# Nanobody design against an actinomycete S4 domain protein

The target is an RNA-binding S4 domain-containing protein from Actinomycetes, and the binder is a 117-residue nanobody. All structures and outcomes here are computed, and none has been measured.

Target sequence: MAHPGTEPVDVPIRDTAIRLGQFLKLSGLIDSGADAKAVIANGLVTVNGEVENRRGRQLQPADVVMFAGRGARVAAG

Starting nanobody: DVQLVESGGGVVQPGGSLRLSCVASGYTSRLFMMGWYRQAPGKEREKVAHIYSDGVTEYADSAKGRFTISRDESKNTVYLQMNSLRPEDTAAYYCRALELRRSASYWGQGTLVTVSS

Predicted starting complex, target first:
């Protein structure tokens, strides 16, 4: 069943990759770096449907990050 | 420190309903997330539902359509309404809260739900 409000928002990056912690801030899913560390460590963030515990996980275009029912997709700049 | 007290567990027949409550106290800053987890004998603890401070909710696939998480902000209490209960829902249910600025997660002592005929 489709959920109109659950489609990830495309978020362009300047480089060929970005770290998960930085992407959470860039995308606006999280307010600060401290928030990113906390939510990742507590298992609240998924990458491509799987819980990711590493703030330094490298993301590439097409990767989808989900947090608190909201999502962002990495897009080429 | 945050204290979480669960209540509302019990024994119920398949198809029945229960409402779990979790009262939070002792927090010094806004609780970013409150939620319910469960652990059946011999299994790992698993997420059932989360509710965030902005009202957004999340559910495990096993809970969607049967369970509803809600929050009474005036009492800092979170509820889990469980309908259409099945024997597979038998577990200890734990309340969880995340106090974001401290990067700290807290757990209640649990309340037992038994679904059997």
């Amino acid at each position: 069943m489709a959920h109109p409000g659950t489609e990830p928002v495309d978020v362009p990056i300047r480089d060929t990759a970005i770290r998960l912690g930085q992407f959470l801030k860039l995308s606006g899913l999280i307010d600060s770096g401290a928030d990113a560390k906390a939510v990742i460590a507590n298992g609240l963030v998924t990458v491509n449907g799987e819980v990711e515990n590493r703030r330094g996980r490298q993301l590439q275009p097409a990767d989808v990050v989900m947090f608190a029912g909201r999502g962002a997709r990495v897009a080429a700049g | 420190d945050v204290q979480l007290v669960e209540s509302g567990g019990g024994v119920v027949q398949p198809g029945g309903s229960l409402r779990l409550s979790c009262v939070a106290s002792g927090y010094t800053s806004r609780l970013f997330m409150m939620g319910w987890y469960r652990q059946a004998p011999g299994k790992e603890r698993e997420k059932v539902a989360h509710i965030y401070s902005d009202g957004v909710t999340e559910y495990a696939d096993s809970a969607k359509g049967r369970f509803t998480i809600s929050r009474d902000e005036s009492k800092n209490t979170v509820y889990l309404q469980m309908n259409s209960l099945r024997p597979e829902d038998t577990a200890a249910y734990y309340c969880r809260a995340l106090e974001l600025r401290r990067s700290a997660s807290y757990w209640g002592q649990g309340t037992l739900v038994t679904v059997s005929s």

Residues are numbered sequentially along each chain, not by an antibody scheme. The target site comprises helical residues Asp35, Ala38, Val39 and Asn42, strand residue Phe67, and loop residues Leu44, Ala68 and Gly69.

The starting nanobody meets it with Phe32 in CDR1; Tyr52, Asp54 and Glu58 in CDR2; and Arg96, Leu98 and Leu100 in CDR3. Each variant is compared with the template, the best design up to that point. All mutations are in the nanobody.

Variant 1. L100V shortens the CDR3 leucine that rests against target Asp35. The variant ranks worse and is set aside. It has no dependable modelled pose, possibly because valine, which branches close to the backbone, cannot reach the helix as leucine does.

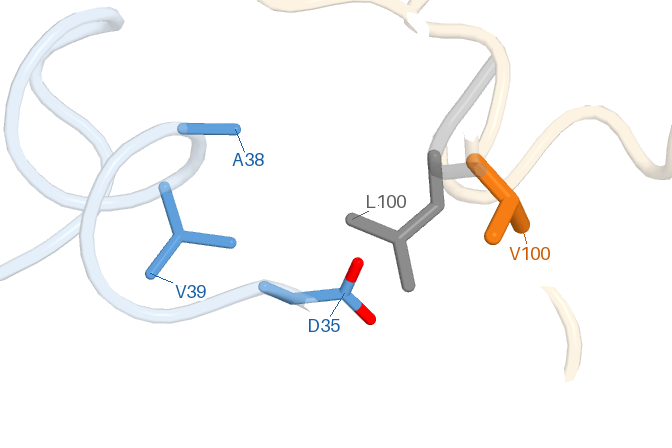
L100V near target Asp35, Ala38 and Val39, with the old side chain in gray, the new one in orange and target residues in blue. Throughout, dashed lines are the polar contacts of just the one model drawn; the discussion ignores those that don't recur across predictions.

Variant 2. S105D places an acid in CDR3 where serine only grazes target Asn42. This ranks worse, so Ser105 stays. The placement of the nanobody becomes uncertain. So light a contact explains little, though a negative charge may be costly to shield from water here.

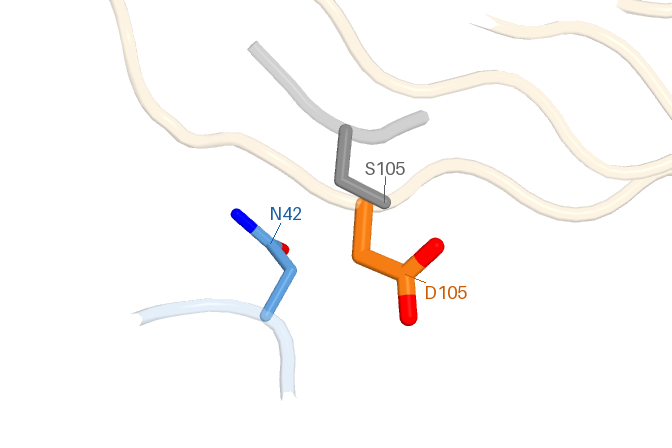
S105D beside target Asn42.

Variant 3. L100G removes the side chain that lies against target Asp35. The result ranks worse than the template, which is kept. No reliable complex emerges. Glycine offers no side-chain packing and probably loosens CDR3 as well.

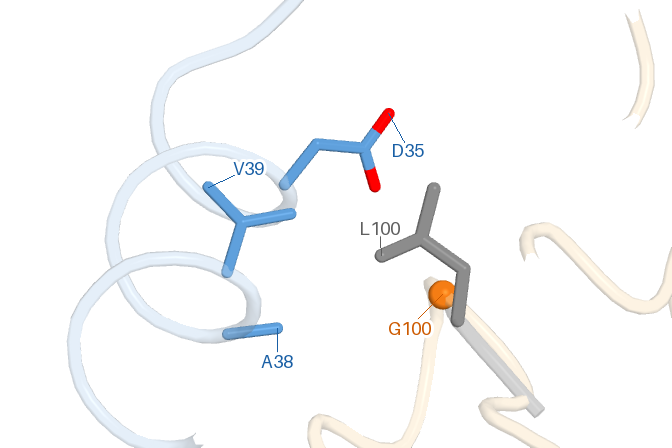
L100G with target Asp35, Ala38 and Val39.

Variant 4. E58D shortens a CDR2 glutamate that hydrogen-bonds to the backbone of target Ala68 and Gly69, while L98R replaces a CDR3 leucine touching target Asn42. The pair ranks worse and is dropped. The binding mode is unresolved. A charged arginine may suit poorly a spot near the target's nonpolar Val39 and Leu44, but the two effects cannot be separated.

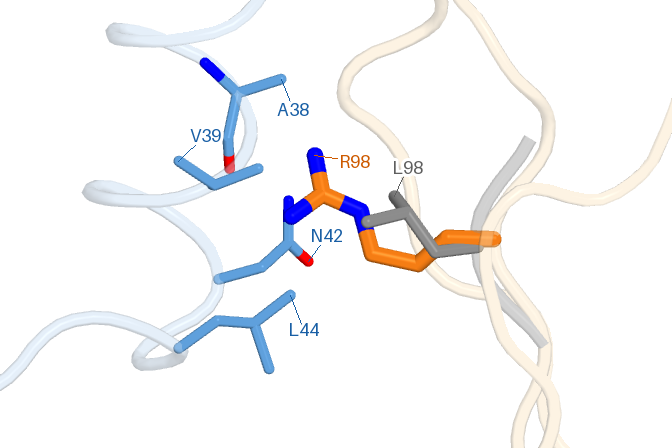
L98R, laid onto the template's pose, among target Ala38, Val39, Asn42 and Leu44.

Variant 5. V56Y enlarges a CDR2 valine that skims target Ala68, Gly69 and Arg70. In CDR3, R96Q replaces the arginine hydrogen-bonded to target Asn42 and its backbone, and L100N makes the contact with target Asp35 polar. Together they rank worse, and the template stands. The model finds no trustworthy pose. Giving up Leu100 could be enough, judging by variants 1 and 3, though either other mutation may contribute.

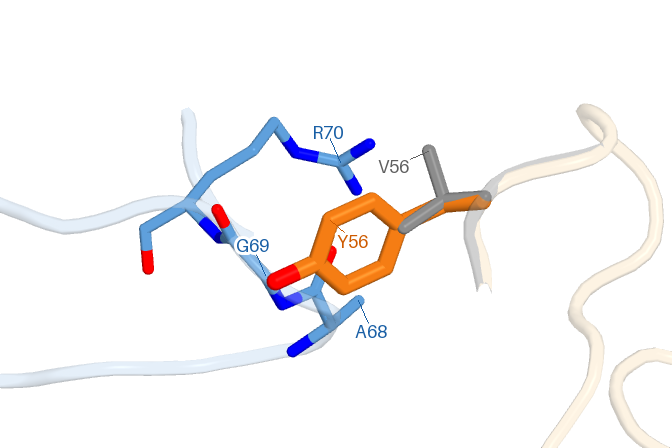
V56Y, laid onto the template's pose, near target Ala68, Gly69 and Arg70.

Variant 6. L98F puts an aromatic ring where the CDR3 leucine meets target Asn42. It ranks better and becomes the template. Phe98 keeps that contact and extends to target Ala38 and Leu44, so the broader ring probably covers nonpolar surface that leucine leaves open. The gain comes despite the loss of a salt bridge between nanobody Asp54 and target Arg70.

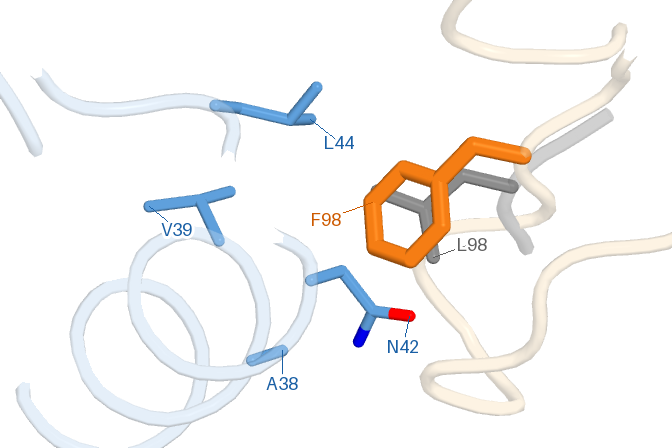
L98F with target Ala38, Val39, Asn42 and Leu44.

Variant 7. Y52F strips the hydroxyl from the CDR2 tyrosine against target Ala68. F98M exchanges the ring on target Ala38, Asn42 and Leu44 for a flexible chain, and S103G removes a CDR3 hydrogen bond to Asn42. The combination ranks far worse and is discarded. No convincing pose remains. Losing both the ring and the hydrogen bond around Asn42 is a plausible cause, but Y52F cannot be cleared.

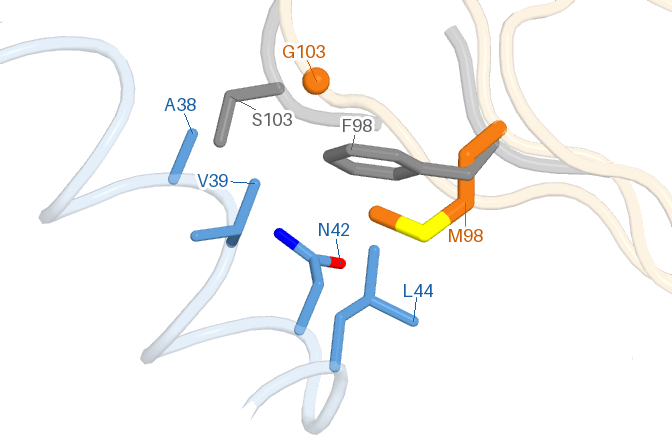
F98M and S103G, laid onto the template's pose, near target Ala38, Val39, Asn42 and Leu44.

Variant 8. F32Y adds a hydroxyl to the CDR1 ring, which in this template lies against target Leu44 and Phe67. D54W replaces a CDR2 aspartate that now has no stable partner. This variant ranks better, and both mutations carry forward. Tyr32 sits against target Val39 and Phe67, and Trp54 reaches target Ala68, although nanobody Ser105 loses a hydrogen bond to target Asn42. Trading an idle charge for a packing surface may help, but neither mutation is tested alone.

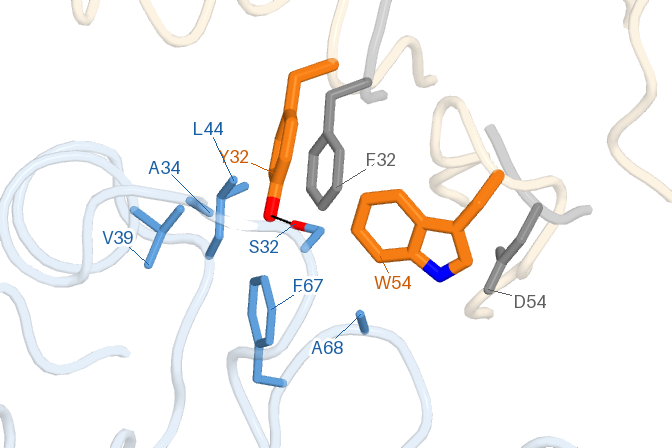
F32Y and D54W with target Ser32, Ala34, Val39, Leu44, Phe67 and Ala68.

Variant 9. V56S, T57L and E58D alter a stretch of CDR2. Val56 contacts target Ala68, Thr57 has no lasting contact, and Glu58 hydrogen-bonds to the backbone of target Ala68 and Gly69. The trio ranks better and forms the new template. Asp58 nestles against both residues without those hydrogen bonds, while Ser56 and Leu57 touch this loop only lightly. The contacts do not explain the gain. E58D also appears in variant 4, so its effect may depend on its neighbours, or L98R may account for that earlier result.

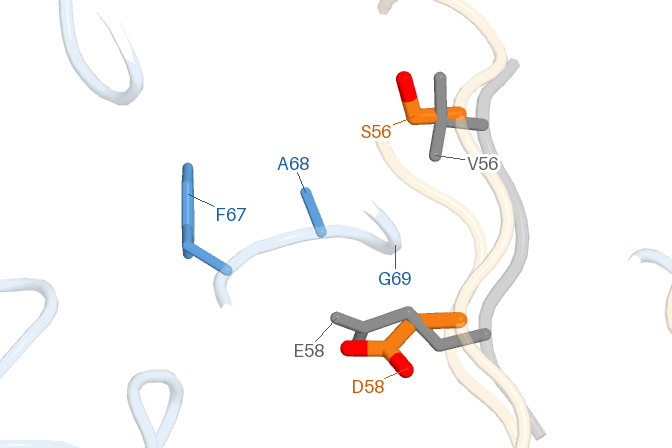
E58D and V56S beside target Phe67, Ala68 and Gly69.

Variant 10. F98S, L100R and S103Y recast CDR3, where Phe98 covers target Ala38, Asn42 and Leu44, Leu100 meets target Asp35, and Ser103 hydrogen-bonds to Asn42. The variant ranks far worse and goes no further. Its pose is uncertain, with no dependable salt bridge from the new arginine to Asp35. Disturbing so much of the loop probably undermines its fit along the helix.

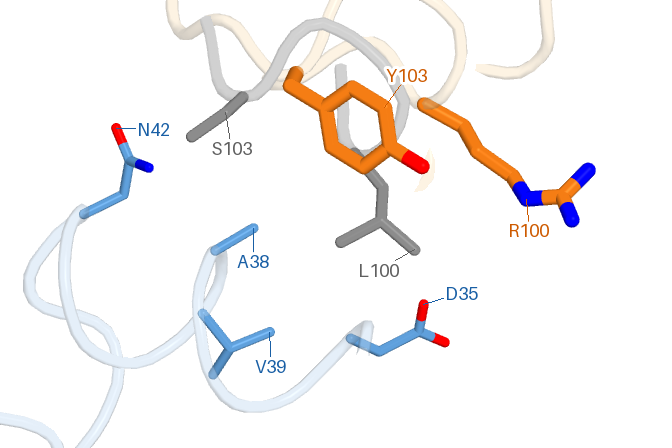
S103Y and L100R, laid onto the template's pose, near target Asp35, Ala38, Val39 and Asn42.

Variant 11. L57G, D58V and Y59L change CDR2. Leu57 brushes target Ala68 and Gly69, Asp58 sits against them, and Tyr59 makes no steady contact. These mutations rank far worse, leaving the template in place. The nanobody cannot be positioned reliably. Valine may fit poorly beside the target's exposed loop backbone, or glycine may make CDR2 too mobile.

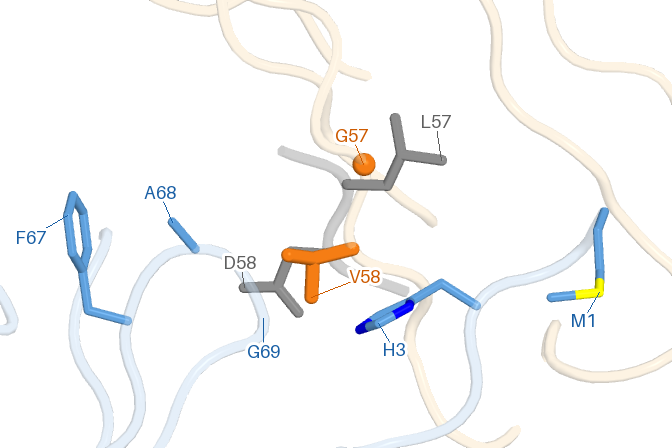
D58V and L57G, laid onto the template's pose, with target Met1, His3, Phe67, Ala68 and Gly69.

Variant 12. L57T restores threonine at a light contact with target Ala68 and Gly69. F98L restores leucine in place of the ring on target Ala38, Asn42 and Leu44, and S103D replaces the serine hydrogen-bonded to Asn42. The set ranks far worse and is not kept. Leu98 reaches only Asn42, and Asp103 forms no hydrogen bond to it. Nanobody Leu100 loses target Asp35 and nanobody Asp58 loses target Gly69, although Tyr32 gains target Ala34. The thinner coverage at position 98 mirrors variant 6 and likely explains part of the drop.

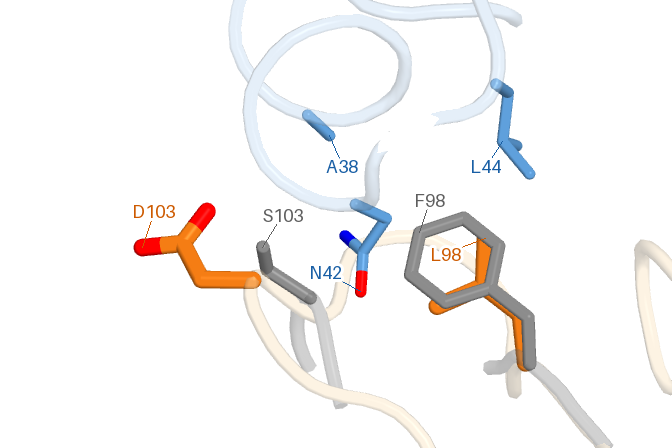
F98L and S103D with target Ala38, Asn42 and Leu44.

Variant 13. S105N gives an amide to the CDR3 position that lightly touches target Asn42. The ranking is essentially unchanged, and the template keeps serine. Asn105 hydrogen-bonds to Asn42, and nanobody Tyr32 picks up target Leu44. A new hydrogen bond may merely replace one to water. Alongside variant 2, this suggests that the position accepts a neutral polar group more readily than an acid, though the templates differ.

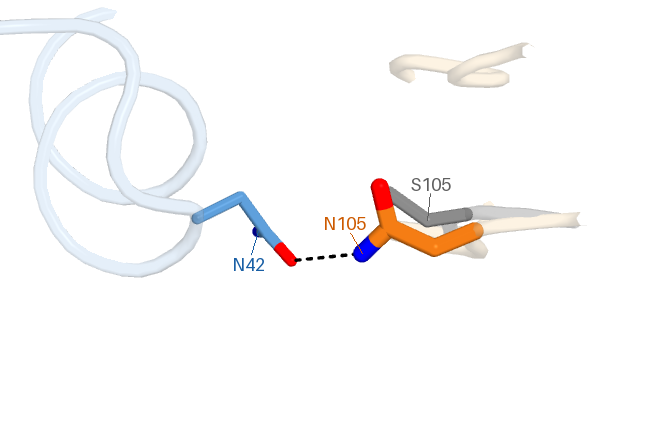
S105N next to target Asn42.

Variant 14. S56T adds a methyl group to a CDR2 serine at the edge of target Ala68, and L100T replaces the leucine against target Asp35. The pair ranks far worse and is left behind. No firm pose is predicted. Threonine is short and branched like the valine of variant 1, making position 100 the likelier cause, although S56T is not tested separately.

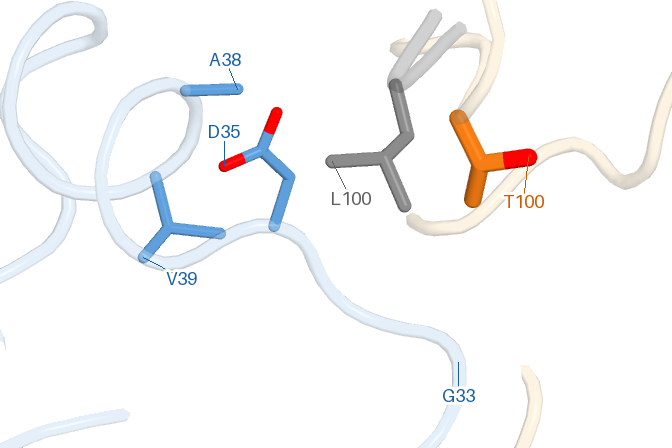
L100T near target Gly33, Asp35, Ala38 and Val39.

Variant 15. Y52K replaces the CDR2 ring now lying against target Phe67 and Ala68, and D58E lengthens the acid beside target Ala68 and Gly69. Against the template this ranks far worse, and neither mutation is retained. The complex is poorly defined. Earlier templates accommodate Glu58, so suspicion falls mainly on swapping an aromatic face for a charge at a nonpolar patch.

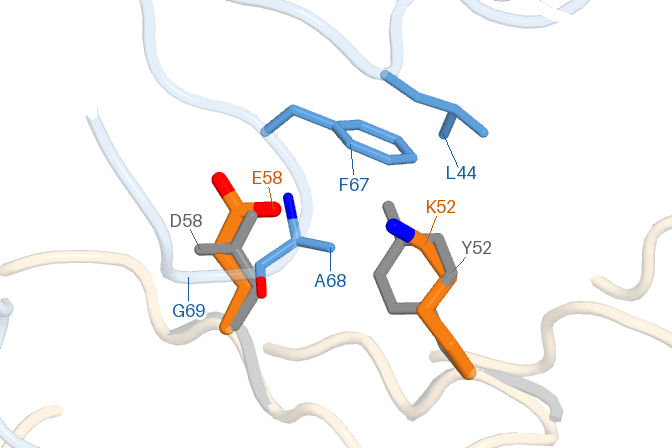
Y52K and D58E, laid onto the template's pose, with target Leu44, Phe67, Ala68 and Gly69.

Variant 16. R96I replaces the CDR3 arginine that hydrogen-bonds to the backbone of target Asn42. This single mutation ranks far worse, so Arg96 stays. The model no longer settles on a pose. Isoleucine has neither the reach nor a side-chain hydrogen-bond donor, which suggests that the arginine helps anchor the end of the helix.

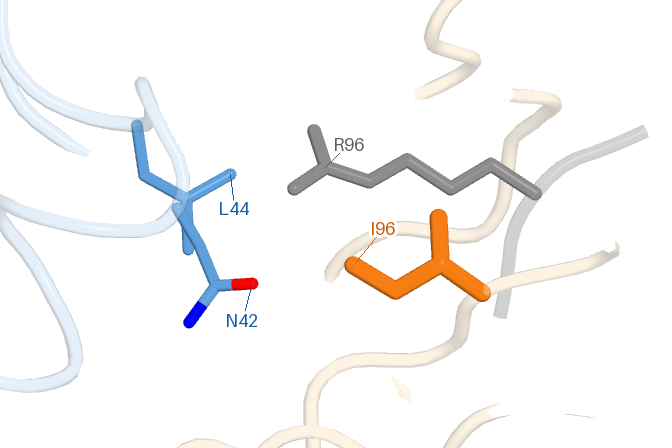
R96I beside target Asn42 and Leu44.

Variant 17. Y32W enlarges the CDR1 ring against target Val39 and Phe67, while Y59T shrinks a CDR2 residue with no stable target contact. The variant ranks far worse and is set aside. Trp32 touches the same residues and Thr59 stays clear of the target, so the contacts offer no explanation. Tryptophan may crowd the site, or Tyr59 may support the nanobody's own structure.

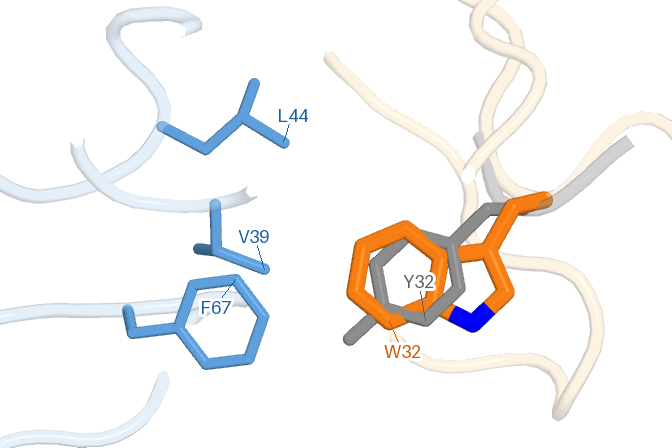
Y32W with target Val39, Leu44 and Phe67.

The best design overall is variant 9, which carries F32Y, D54W, V56S, T57L, E58D and L98F. It ranks far better than the starting nanobody, and its interface is predicted with confidence.

Final nanobody: DVQLVESGGGVVQPGGSLRLSCVASGYTSRLYMMGWYRQAPGKEREKVAHIYSWGSLDYADSAKGRFTISRDESKNTVYLQMNSLRPEDTAAYYCRAFELRRSASYWGQGTLVTVSS

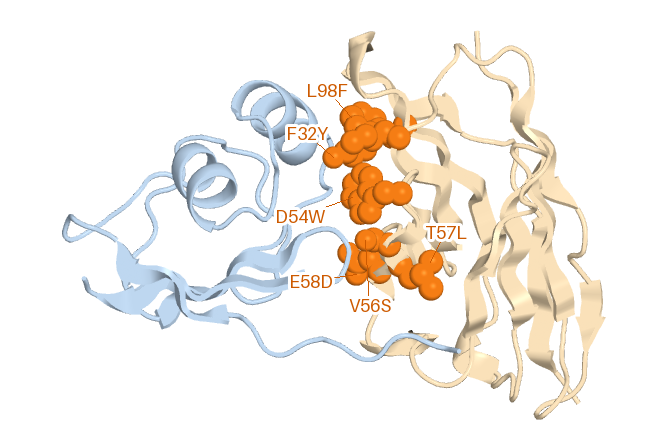
The final complex, with the target in pale blue, the nanobody in pale orange and side chains that differ from the start as orange spheres.

Along the target's helix, the predictions favor a CDR3 that combines nonpolar packing with hydrogen bonds to target Asn42. The firmest evidence, from single mutations, supports a phenylalanine at nanobody position 98 spanning target Ala38, Asn42 and Leu44, an arginine at 96 reaching the Asn42 backbone, and a leucine at 100 against target Asp35. A small hydrogen-bonding serine at 103 also appears useful, though it is only changed in combination.

Around target Phe67, the predictions favor aromatic side chains: nanobody Tyr32, which also meets target Val39, Tyr52, which also meets target Ala68, and Trp54, which lies against Phe67 in the final model. Nanobody Asp58, accompanied by Ser56 and Leu57, suits the target's Ala68 and Gly69 loop. These preferences rest on grouped mutations and are less certain individually.

The predictions argue against shortening Leu100, making position 96 nonpolar, or placing an acid at 105. More tentatively, they disfavor giving up the rings at 52 and 98, or enlarging position 32 to tryptophan. Covering the target's nonpolar surface appears to matter more than keeping the salt bridge to its Arg70 or adding another hydrogen bond to its Asn42.